User: The target is a GIY-YIG nuclease family protein from Eubacteriales, possibly just one domain of it, and the binder is an antibody Fv.

Target sequence: MADKETKKQLISAYKERARTQAGGVYLIRNKENGRIFLDDAPDISAAENRFCFAQQTGSCVNIRLGKDWARYGGGAFEFEALETIDKNEDQTAAEFRDDLDVLKNMWLEKYDPAVLY

Starting antibody: VH: QVQLQESGPGLVKPSETLSLTCTVSGGSLGGYAWSWIRQPPGKGLEWIGYILSSGFTKYNPSLKSRVTISVDTAKNQFSLNLNSVTAADTAVYYCARTPIRLRSRPDGNDGIDVWGQGTPVTVSS VL: DIVMTQSPLSLPVTPGEPASMSCRSSQSLRYSKSSNDLDWYLQKPGQSPQLLIYLASNRASGVSDRFSGSGSGTNFTLKISRVEAEDVGVYYCMQTYNRLFTFGPGTKVDIK

Structure prediction before any mutation:
């Protein structure tokens, strides 16, 4: 009999990994003109998956990129994770979102405003 | 060595806007939060808010409806506007450099380590 | 909102003696096993505040080893092992736990 306890342990490990997946700050770069879109996400892997899906389907991943996505196509863009942070067990989702906002703004300071979307 | 200097009018009429500027010398604005802190005569310290060089702000909830903090990276300055002042806003106003602390990030985190001299502001008719 | 209290509000001292003061928060400031978002500042007469202790127990650069901070959660203590005349002033604790900065009311240290 497929061990019911082993299945339960695997499901629990999956749920724990999903709860502890890293948030952080990423950018999407337009390779044609060097402009960047910088944002935070509570789950960097999910943000990357959404970006890759948008490239495959031709849908724009974010409204700020709309004009250049239509002009150059999604294949002109690339995704880069800049920094990841883990949510602590004693943080609320709102408190973690506050950390992500601050972290995003620390990264925004490193870029010329003229190149930002 | 980083230095901070407050400037602005020392006398403001009730109901008007208090405006102060902090000039940062000996370093750039990036990598720190930049705070305004005040102290009424004979009383304790009250944090007003901070700004990052990106323009991101946080404000004391008790003041946030009246406060705007702004930054001018070209001049290496940040500023405070406090609207609709009353006599209760009479205080010495300090600008200060604040390290950024994140709970998920294991950084060395000094406290507020650089302070301006403070500038007295009186709200009076 | 996190409320900070300090005791005593006035602390007369004699040079050479130890001194101790307390800071309490309305909720825990602990965010990790050994870390608490509580700092201590000294404001000497006529001066700007200066940082003494950060994260409950770490002395800032240039601060005498006569100063020590301790405590966790909601209760924190600042100690001076041997008071000197230059230690006169108001001592403030400050929390940064909720990314808002709240000062306590201060403990005024004076020579008797």
């Amino acid at each position: 009999m497929a061990d019911k306890e082993t299945k339960k342990q695997l499901i629990s490990a999956y749920k724990e990994r999903a709860r502890t997946q890293a948030g952080g700050v990423y950018l999407i770069r337009n390779k044609e003109n060097g402009r960047i879109f910088l944002d935070d996400a509570p789950d960097i892997s999910a943000a990357e998956n959404r970006f890759c899906f948008a490239q495959q389907t031709g849908s724009c991943v974010n409204i700020r990129l709309g004009k250049d996505w239509a002009r150059y196509g999604g294949g002109a863009f690339e995704f880069e994770a800049l920094e990841t942070i883990d949510k602590n067990e004693d943080q609320t989702a709102a408190e973690f979102r506050d950390d992500l906002d601050v972290l995003k703004n620390m990264w925004l300071e490193k870029y010329d405003p003229a190149v930002l979307y | 060595q980083v230095q901070l200097q407050e400037s602005g009018p020392g006398l403001v009429k009730p109901s008007e806007t208090l405006s102060l500027t902090c000039t940062v010398s000996g370093g750039s604005l990036g990598g720190y939060a930049w705070s305004w802190i005040r102290q009424p005569p004979g009383k304790g310290l009250e944090w007003i808010g901070y700004i990052l060089s990106s323009g991101f702000t946080k404000y004391n909830p008790s003041l946030k409806s009246r406060v705007t903090i702004s930054v001018d990276t070209a001049k290496n300055q940040f500023s405070l506007n406090l609207n609709s002042v009353t006599a209760a806003d009479t205080a010495v106003y300090y600008c200060a450099r604040t390290p950024i602390r994140l709970r998920s990030r294991p950084d060395g985190n000094d406290g507020i380590d650089v302070w301006g001299q403070g500038t007295p502001v009186t709200v009076s008719s | 909102d996190i409320v900070m209290t300090q005791s005593p509000l006035s602390l007369p001292v004699t040079p050479g003696e130890p001194a101790s003061m307390s800071c309490r928060s309305s909720q825990s400031l602990r965010y990790s096993k050994s870390s608490n978002d509580l700092d201590w500042y000294l404001q000497k007469p006529g001066q700007s505040p200066q940082l003494l202790i950060y994260l409950a127990s770490n002395r800032a650069s240039g601060v005498s080893d006569r100063f020590s901070g301790s405590g966790s959660g909601t209760n924190f203590t600042l100690k001076i092992s041997r008071v000197e005349a230059e230690d006169v002033g108001v001592y403030y604790c400050m929390q940064t736990y909720n990314r808002l900065f709240t000062f306590g009311p201060g403990t005024k240290v004076d020579i008797k």

What does the site look like?

Advisor: It is mostly helical and strongly acidic. Target Glu95, Asp98, Asp99, Asp101 and Glu109 lie along a stretch that also carries Asn105 and the hydrophobic Val102, Leu103 and Met106. Nearby are Glu83 and Ile85 on a strand, and Asn88 and Gln91 in a loop.

Every structure and outcome here is computed, with nothing measured in a lab. Residues are numbered sequentially along each chain, not by an antibody scheme. Each mutant is made from, and compared with, the best design so far, the incumbent.

User: True or false: heavy S53L/L102D strengthens predicted binding.

Advisor: False; predicted binding gets far weaker. In the incumbent, heavy Ser53 in CDR-H2 hydrogen-bonds to target Glu109, and heavy Leu102 in CDR-H3 rests against target Asp99, Val102 and Leu103. The mutant cannot be placed reliably, so any explanation is inference. Leucine removes the serine's hydroxyl, while aspartate brings a negative charge to a partly hydrophobic, partly acidic patch. Either could be responsible.

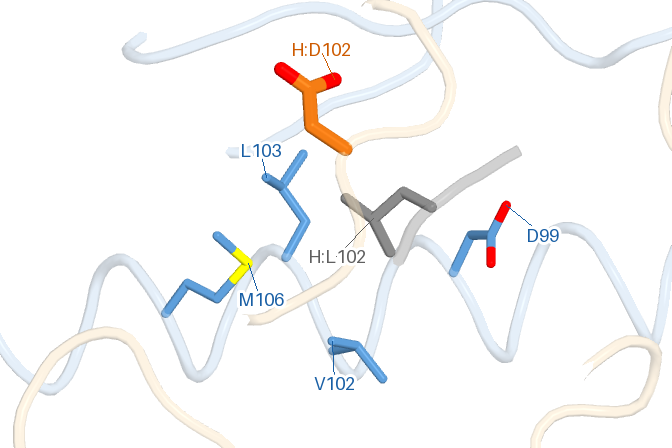
Heavy L102D, overlaid on the incumbent's pose near target Asp99, Val102, Leu103 and Met106, with the old side chain gray, the new one orange and target residues blue. Only one of the repeated predictions is pictured each time, with dashes for its possible hydrogen bonds; the text goes by what most predictions agree on, which may be fewer bonds.

User: Any binding penalty from heavy S104A?

Advisor: None is predicted, and no bonus either. Heavy Ser104 in CDR-H3 touches target Ile85 and hydrogen-bonds to Gln91 and the backbone of Asp86. Alanine keeps only the Ile85 contact. Those hydrogen bonds apparently add little, perhaps because water satisfies the same groups about as well. The incumbent stays.

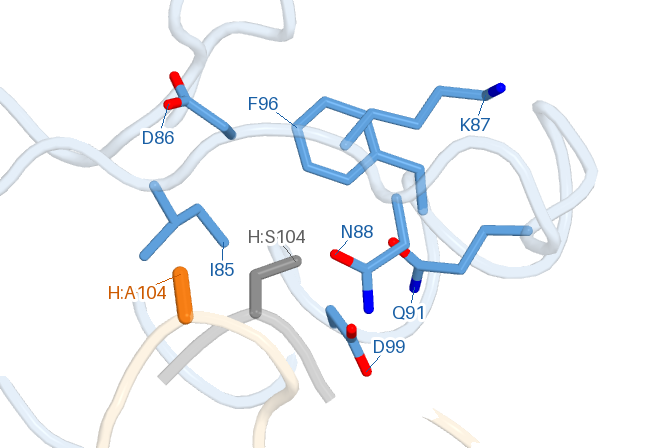
Heavy S104A beside target Ile85, Asp86 and Gln91.

User: Gain, loss or no change from heavy L52T/light Y31H?

Advisor: A predicted loss. Heavy Leu52 in CDR-H2 only grazes target Val102, Asn105 and Glu109, and threonine forms a hydrogen bond to Glu109. Light Tyr31 in CDR-L1 brushes target Asn88 and Asp90, while histidine brushes only Asn88. Heavy Ser54 also stops packing against target Asn105. The new hydrogen bond does not appear to cover the cost, though that cost cannot be assigned to either mutation.

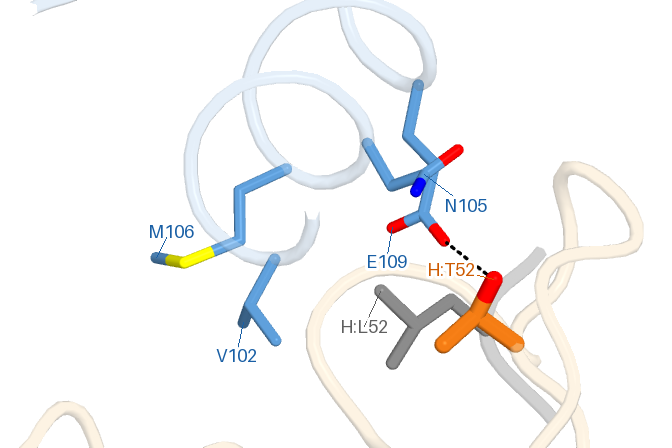
Heavy L52T with target Val102, Asn105, Met106 and Glu109.

User: True or false: heavy R103Y/R105P improves modelled binding.

Advisor: False; it is modelled as much weaker, with no dependable pose. In the incumbent, these CDR-H3 arginines form salt bridges, heavy Arg103 with target Glu95 and heavy Arg105 with target Glu83. Arg103 also lies against target Gln91 and uses its backbone to hydrogen-bond to Asn88 and Asp99. Removing positive charge opposite an acidic surface is a likely cause, and proline may distort the loop as well.

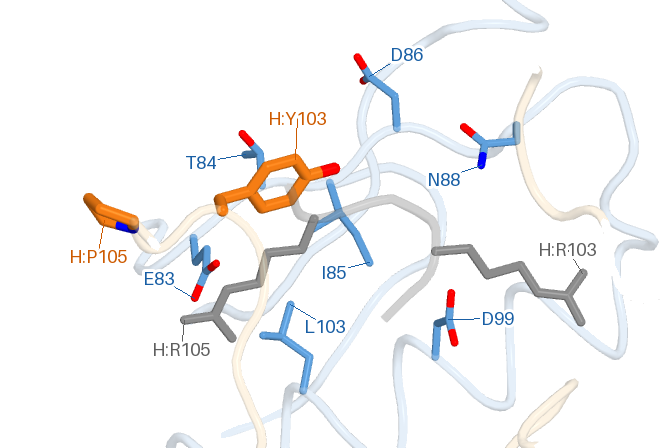
Heavy R103Y/R105P, superimposed on the incumbent's pose, with target Glu83, Ile85, Asn88 and Asp99.

User: Does heavy S104G carry a binding penalty?

Advisor: Neither a penalty nor a bonus is predicted. Glycine gives up the serine's contacts with target Ile85, Asp86 and Gln91 and makes no lasting ones of its own. Next door, heavy Arg103 loses its salt bridge to target Glu95 and trades its hydrogen bond to Asn88 for packing, while heavy Arg105 settles against target Glu83. As with alanine, the serine side chain looks dispensable.

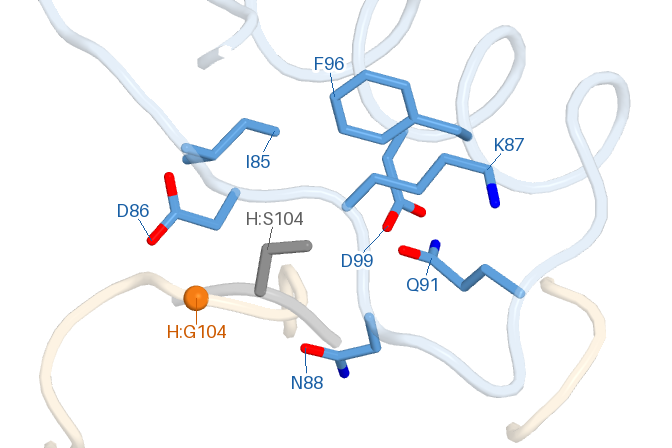
Heavy S104G near target Ile85, Asp86, Asn88 and Gln91.

User: Is heavy F56I/R105Y a gain, a loss or no change?

Advisor: A large predicted loss. Heavy Phe56 in CDR-H2 lies across target Asp101, Val102 and Asn105, and heavy Arg105 pairs with target Glu83. The mutant has no trustworthy placement from which to read new contacts. Losing Arg105 again coincides with a steep drop, which hints that its charge matters, but replacing the flat ring with a branched isoleucine could contribute.

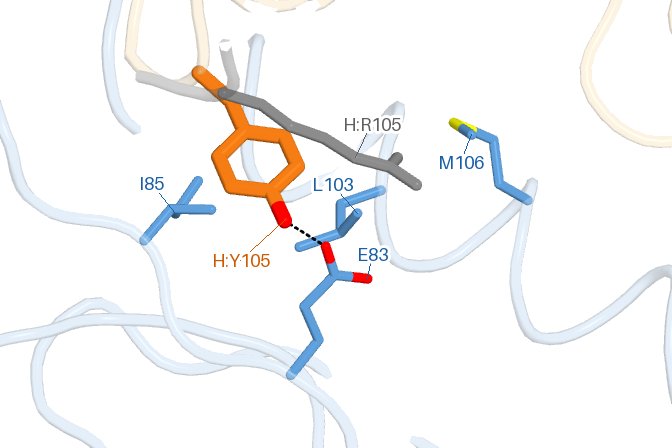
Heavy R105Y with target Glu83, Ile85, Leu103 and Met106.

User: True or false: heavy S54Y/R103L tightens predicted binding.

Advisor: False; binding is expected to be far weaker. Heavy Ser54 in CDR-H2 sits against target Asn105 and hydrogen-bonds to it, and tyrosine may be too bulky there. Leucine at heavy 103 cannot replace the arginine's salt bridge to target Glu95. The mutant's pose is too uncertain to confirm either idea.

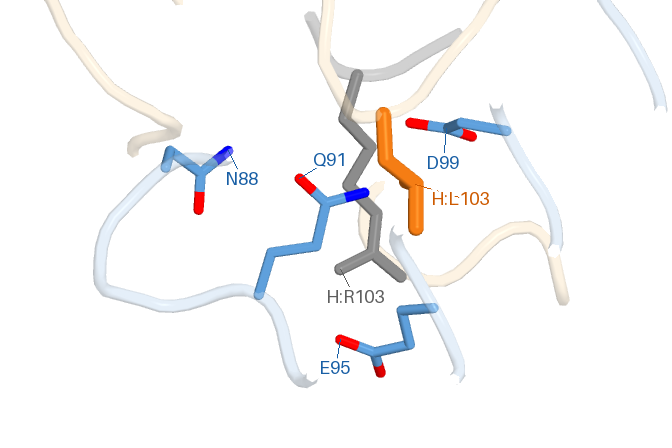
Heavy R103L with target Asn88, Gln91, Glu95 and Asp99.

User: Any binding penalty from heavy F56E?

Advisor: None in the prediction, and no bonus. The ring's contacts with target Asp101, Val102 and Asn105 disappear, and the glutamate ends up near the like-charged Asp101. That looks unfavorable, so the contacts do not explain the result. It does suggest that heavy Phe56 contributes less than its position implies.

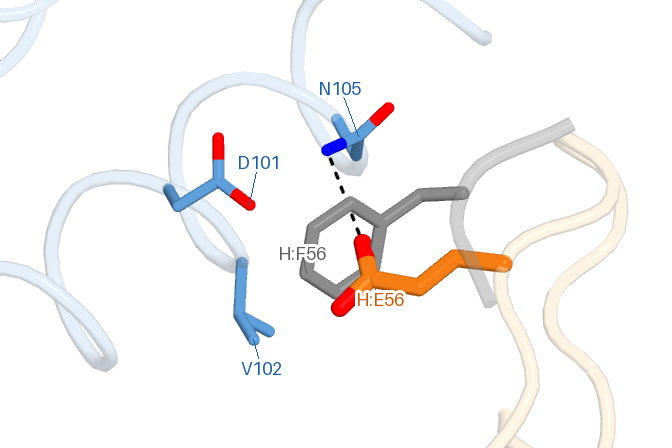
Heavy F56E facing target Asp101, Val102 and Asn105.

User: Gain, loss or no change from heavy G31K?

Advisor: No change is predicted. Heavy Gly31 in CDR-H1 hydrogen-bonds to target Glu109 through its backbone, and lysine does the same, without finding a partner for its charge. A salt bridge appears elsewhere, between light Arg30 and target Asp90, to no evident benefit. The starting design remains the incumbent.

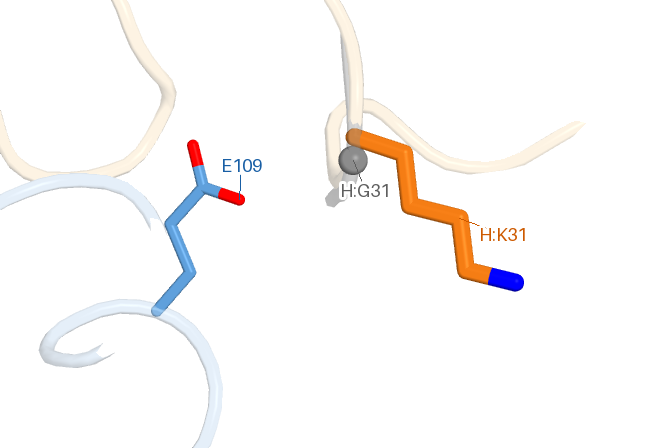
Heavy G31K next to target Glu109.

User: True or false: heavy S104A/light R99Y strengthens computed binding.

Advisor: True, computed binding improves greatly, and both mutations pass into the new incumbent. Light Arg99 in CDR-L3 forms a salt bridge with target Asp99 and touches Val102. Tyrosine spreads across Asp98, Asp99 and Val102 while hydrogen-bonding to Asp99. Heavy Ala104 again keeps just the contact with target Ile85.

Elsewhere, heavy Arg103 gains a salt bridge to target Asp99 and loses its backbone hydrogen bond to Asn88. Heavy Ser54 and Phe56 lose packing against target Asn105 and Val102, respectively. Since S104A alone is neutral, the tyrosine is the likelier source of the gain, perhaps because it covers more of the helix while still giving Asp99 a polar partner.

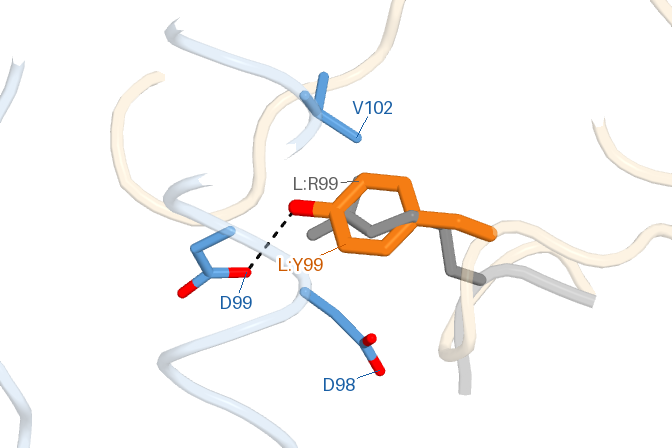
Light R99Y against target Asp98, Asp99 and Val102.

User: Is there a binding penalty from heavy S54Y/light Y97R?

Advisor: Yes, a large predicted penalty. At heavy 54, the hydrogen bond to target Asn105 gives way to a ring leaning on Glu109. At light 97 in CDR-L3, tyrosine's packing against target Glu95 becomes a salt bridge. Heavy Ser53 also loses its packing with target Glu109, as does heavy Leu102 with target Val102. The blame cannot be divided, but a new charge pair apparently does not make up for a disturbed fit.

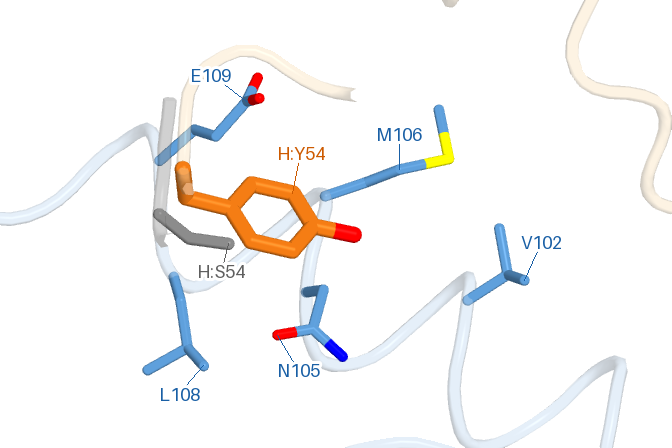
Heavy S54Y among target Val102, Asn105, Leu108 and Glu109.

User: Gain, loss or no change from heavy G31D/R105L?

Advisor: A steep loss in the prediction. Heavy Asp31 keeps the backbone hydrogen bond to target Glu109 and pairs with Lys110, but its charge sits close to that of Glu109. Heavy Leu105 touches target Ile85 in place of the arginine's salt bridge to Glu83, and heavy Ile100 shifts from target Met106 to Val102. Both mutations make the antibody more negative, which plausibly suits this site poorly.

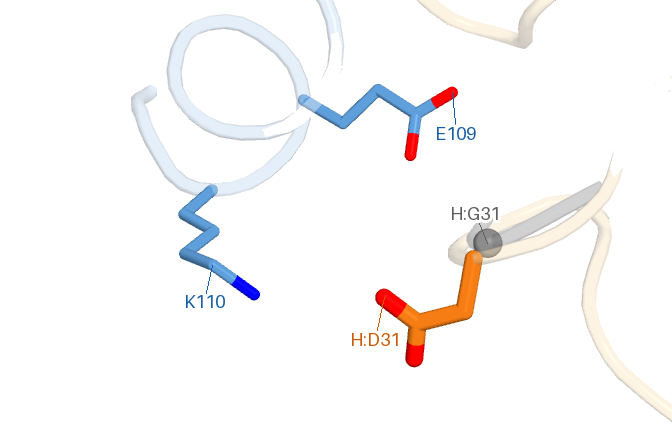
Heavy G31D beside target Glu109 and Lys110.

User: True or false: heavy S54L/R103D strengthens predicted binding.

Advisor: False; predicted binding falls sharply, and no reliable arrangement emerges. In this incumbent, heavy Arg103 pairs with target Asp99 and hydrogen-bonds to the backbone of Glu95, so an aspartate there would probably be repelled. Leucine also lacks the hydroxyl that heavy Ser54 offers target Asn105. Their separate effects are unknown.

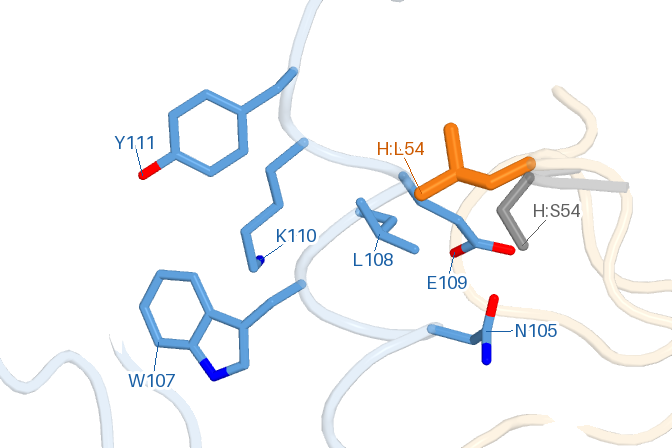
Heavy S54L, laid over the incumbent's pose, near target Asn105, Leu108 and Glu109.

User: Any binding penalty from heavy L52F?

Advisor: None; it is a predicted bonus, and this mutant becomes the incumbent. Heavy Leu52 scarcely reaches target Asn105 and Glu109, whereas phenylalanine sits against Val102 and Asn105. Heavy Arg103 gains packing with target Glu95, while heavy Ser53 loses its packing with target Glu109. The larger ring probably fills space that leucine leaves open beside the helix.

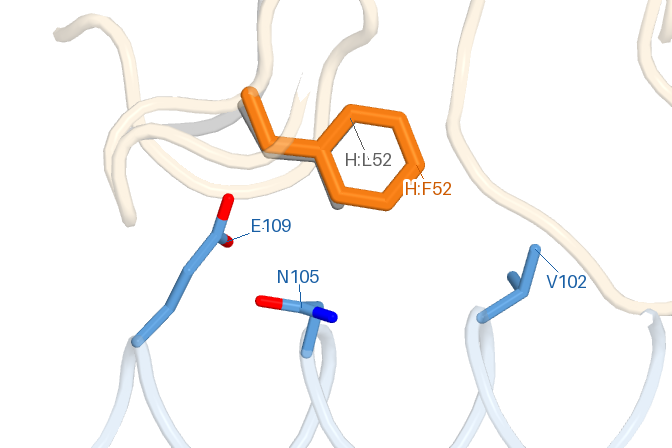
Heavy L52F with target Val102, Asn105 and Glu109.

User: Gain, loss or no change from light Y99R?

Advisor: A large computed loss. Arginine restores the salt bridge to target Asp99 and still touches Val102, but lacks the ring's packing against Asp98 and Asp99. Heavy Ser53 loses a hydrogen bond to target Glu109, and heavy Arg103 loses its hydrogen bond and packing with target Glu95. This reversal isolates light Tyr99 as a major contributor, and suggests that fit matters more than charge at this spot.

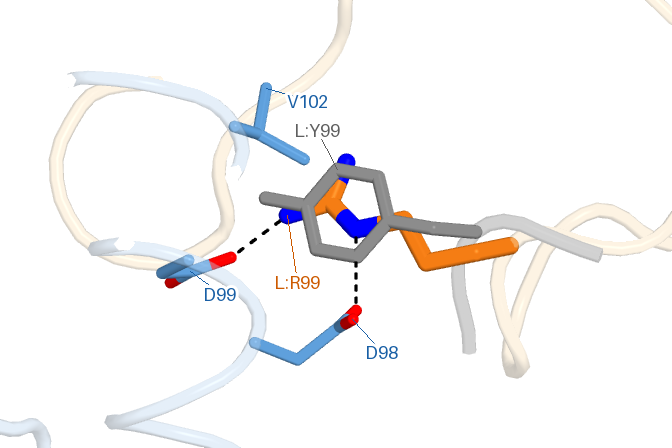
Light Y99R facing target Asp98, Asp99 and Val102.

User: True or false: light Y99H improves modelled binding.

Advisor: False; modelled binding gets weaker, so tyrosine stays. Histidine still touches target Asp98 and Val102 and hydrogen-bonds to Asp99, but no longer packs against Asp99. Heavy Ser54 loses its hydrogen bond to target Asn105, and heavy Arg103 its hold on target Glu95. The smaller ring seems to do part of tyrosine's job, which would explain a milder drop than with arginine.

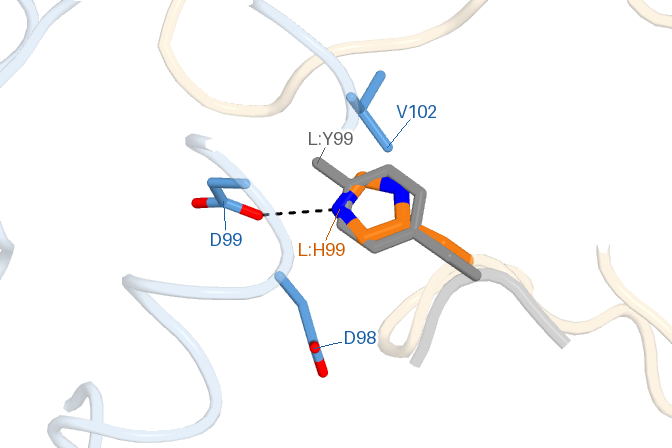
Light Y99H beside target Asp98, Asp99 and Val102.

User: Which design comes out best overall?

Advisor: The one carrying heavy L52F/S104A and light R99Y. It is predicted to bind far better than the start, and its interface is modelled with confidence.

Final antibody: VH: QVQLQESGPGLVKPSETLSLTCTVSGGSLGGYAWSWIRQPPGKGLEWIGYIFSSGFTKYNPSLKSRVTISVDTAKNQFSLNLNSVTAADTAVYYCARTPIRLRARPDGNDGIDVWGQGTPVTVSS VL: DIVMTQSPLSLPVTPGEPASMSCRSSQSLRYSKSSNDLDWYLQKPGQSPQLLIYLASNRASGVSDRFSGSGSGTNFTLKISRVEAEDVGVYYCMQTYNYLFTFGPGTKVDIK

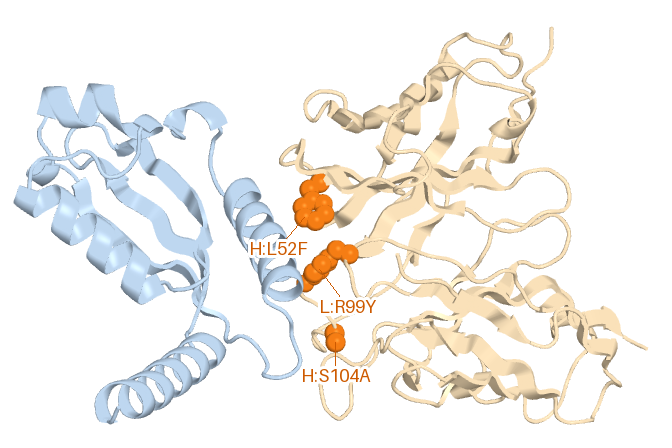
The whole final complex, with the target pale blue, the antibody pale orange and the side chains of heavy L52F/S104A and light R99Y as orange spheres.

User: So what does this target want from a binder?

Advisor: The predictions most clearly favor aromatic rings around target Val102. Light 99 does best with tyrosine, which also covers target Asp98 and hydrogen-bonds to Asp99, and heavy 52 does better with phenylalanine than leucine.

They also favor keeping heavy Arg103 and Arg105 opposite target Asp99 and Glu83, hydrophobic heavy Leu102 against target Val102 and Leu103, and small, polar heavy Ser53 and Ser54 beside target Glu109 and Asn105. That evidence is softer, because those positions change only in double mutants. In the starting design, heavy 104 tolerates alanine or glycine, heavy 56 glutamate and heavy 31 lysine.

The predictions argue against removing those CDR-H3 arginines, putting acids at heavy 102 or 103, or enlarging those CDR-H2 serines. Nor do they reward positive charge everywhere on this acidic site: at light 99, they favor a well-fitted tyrosine over a salt bridge.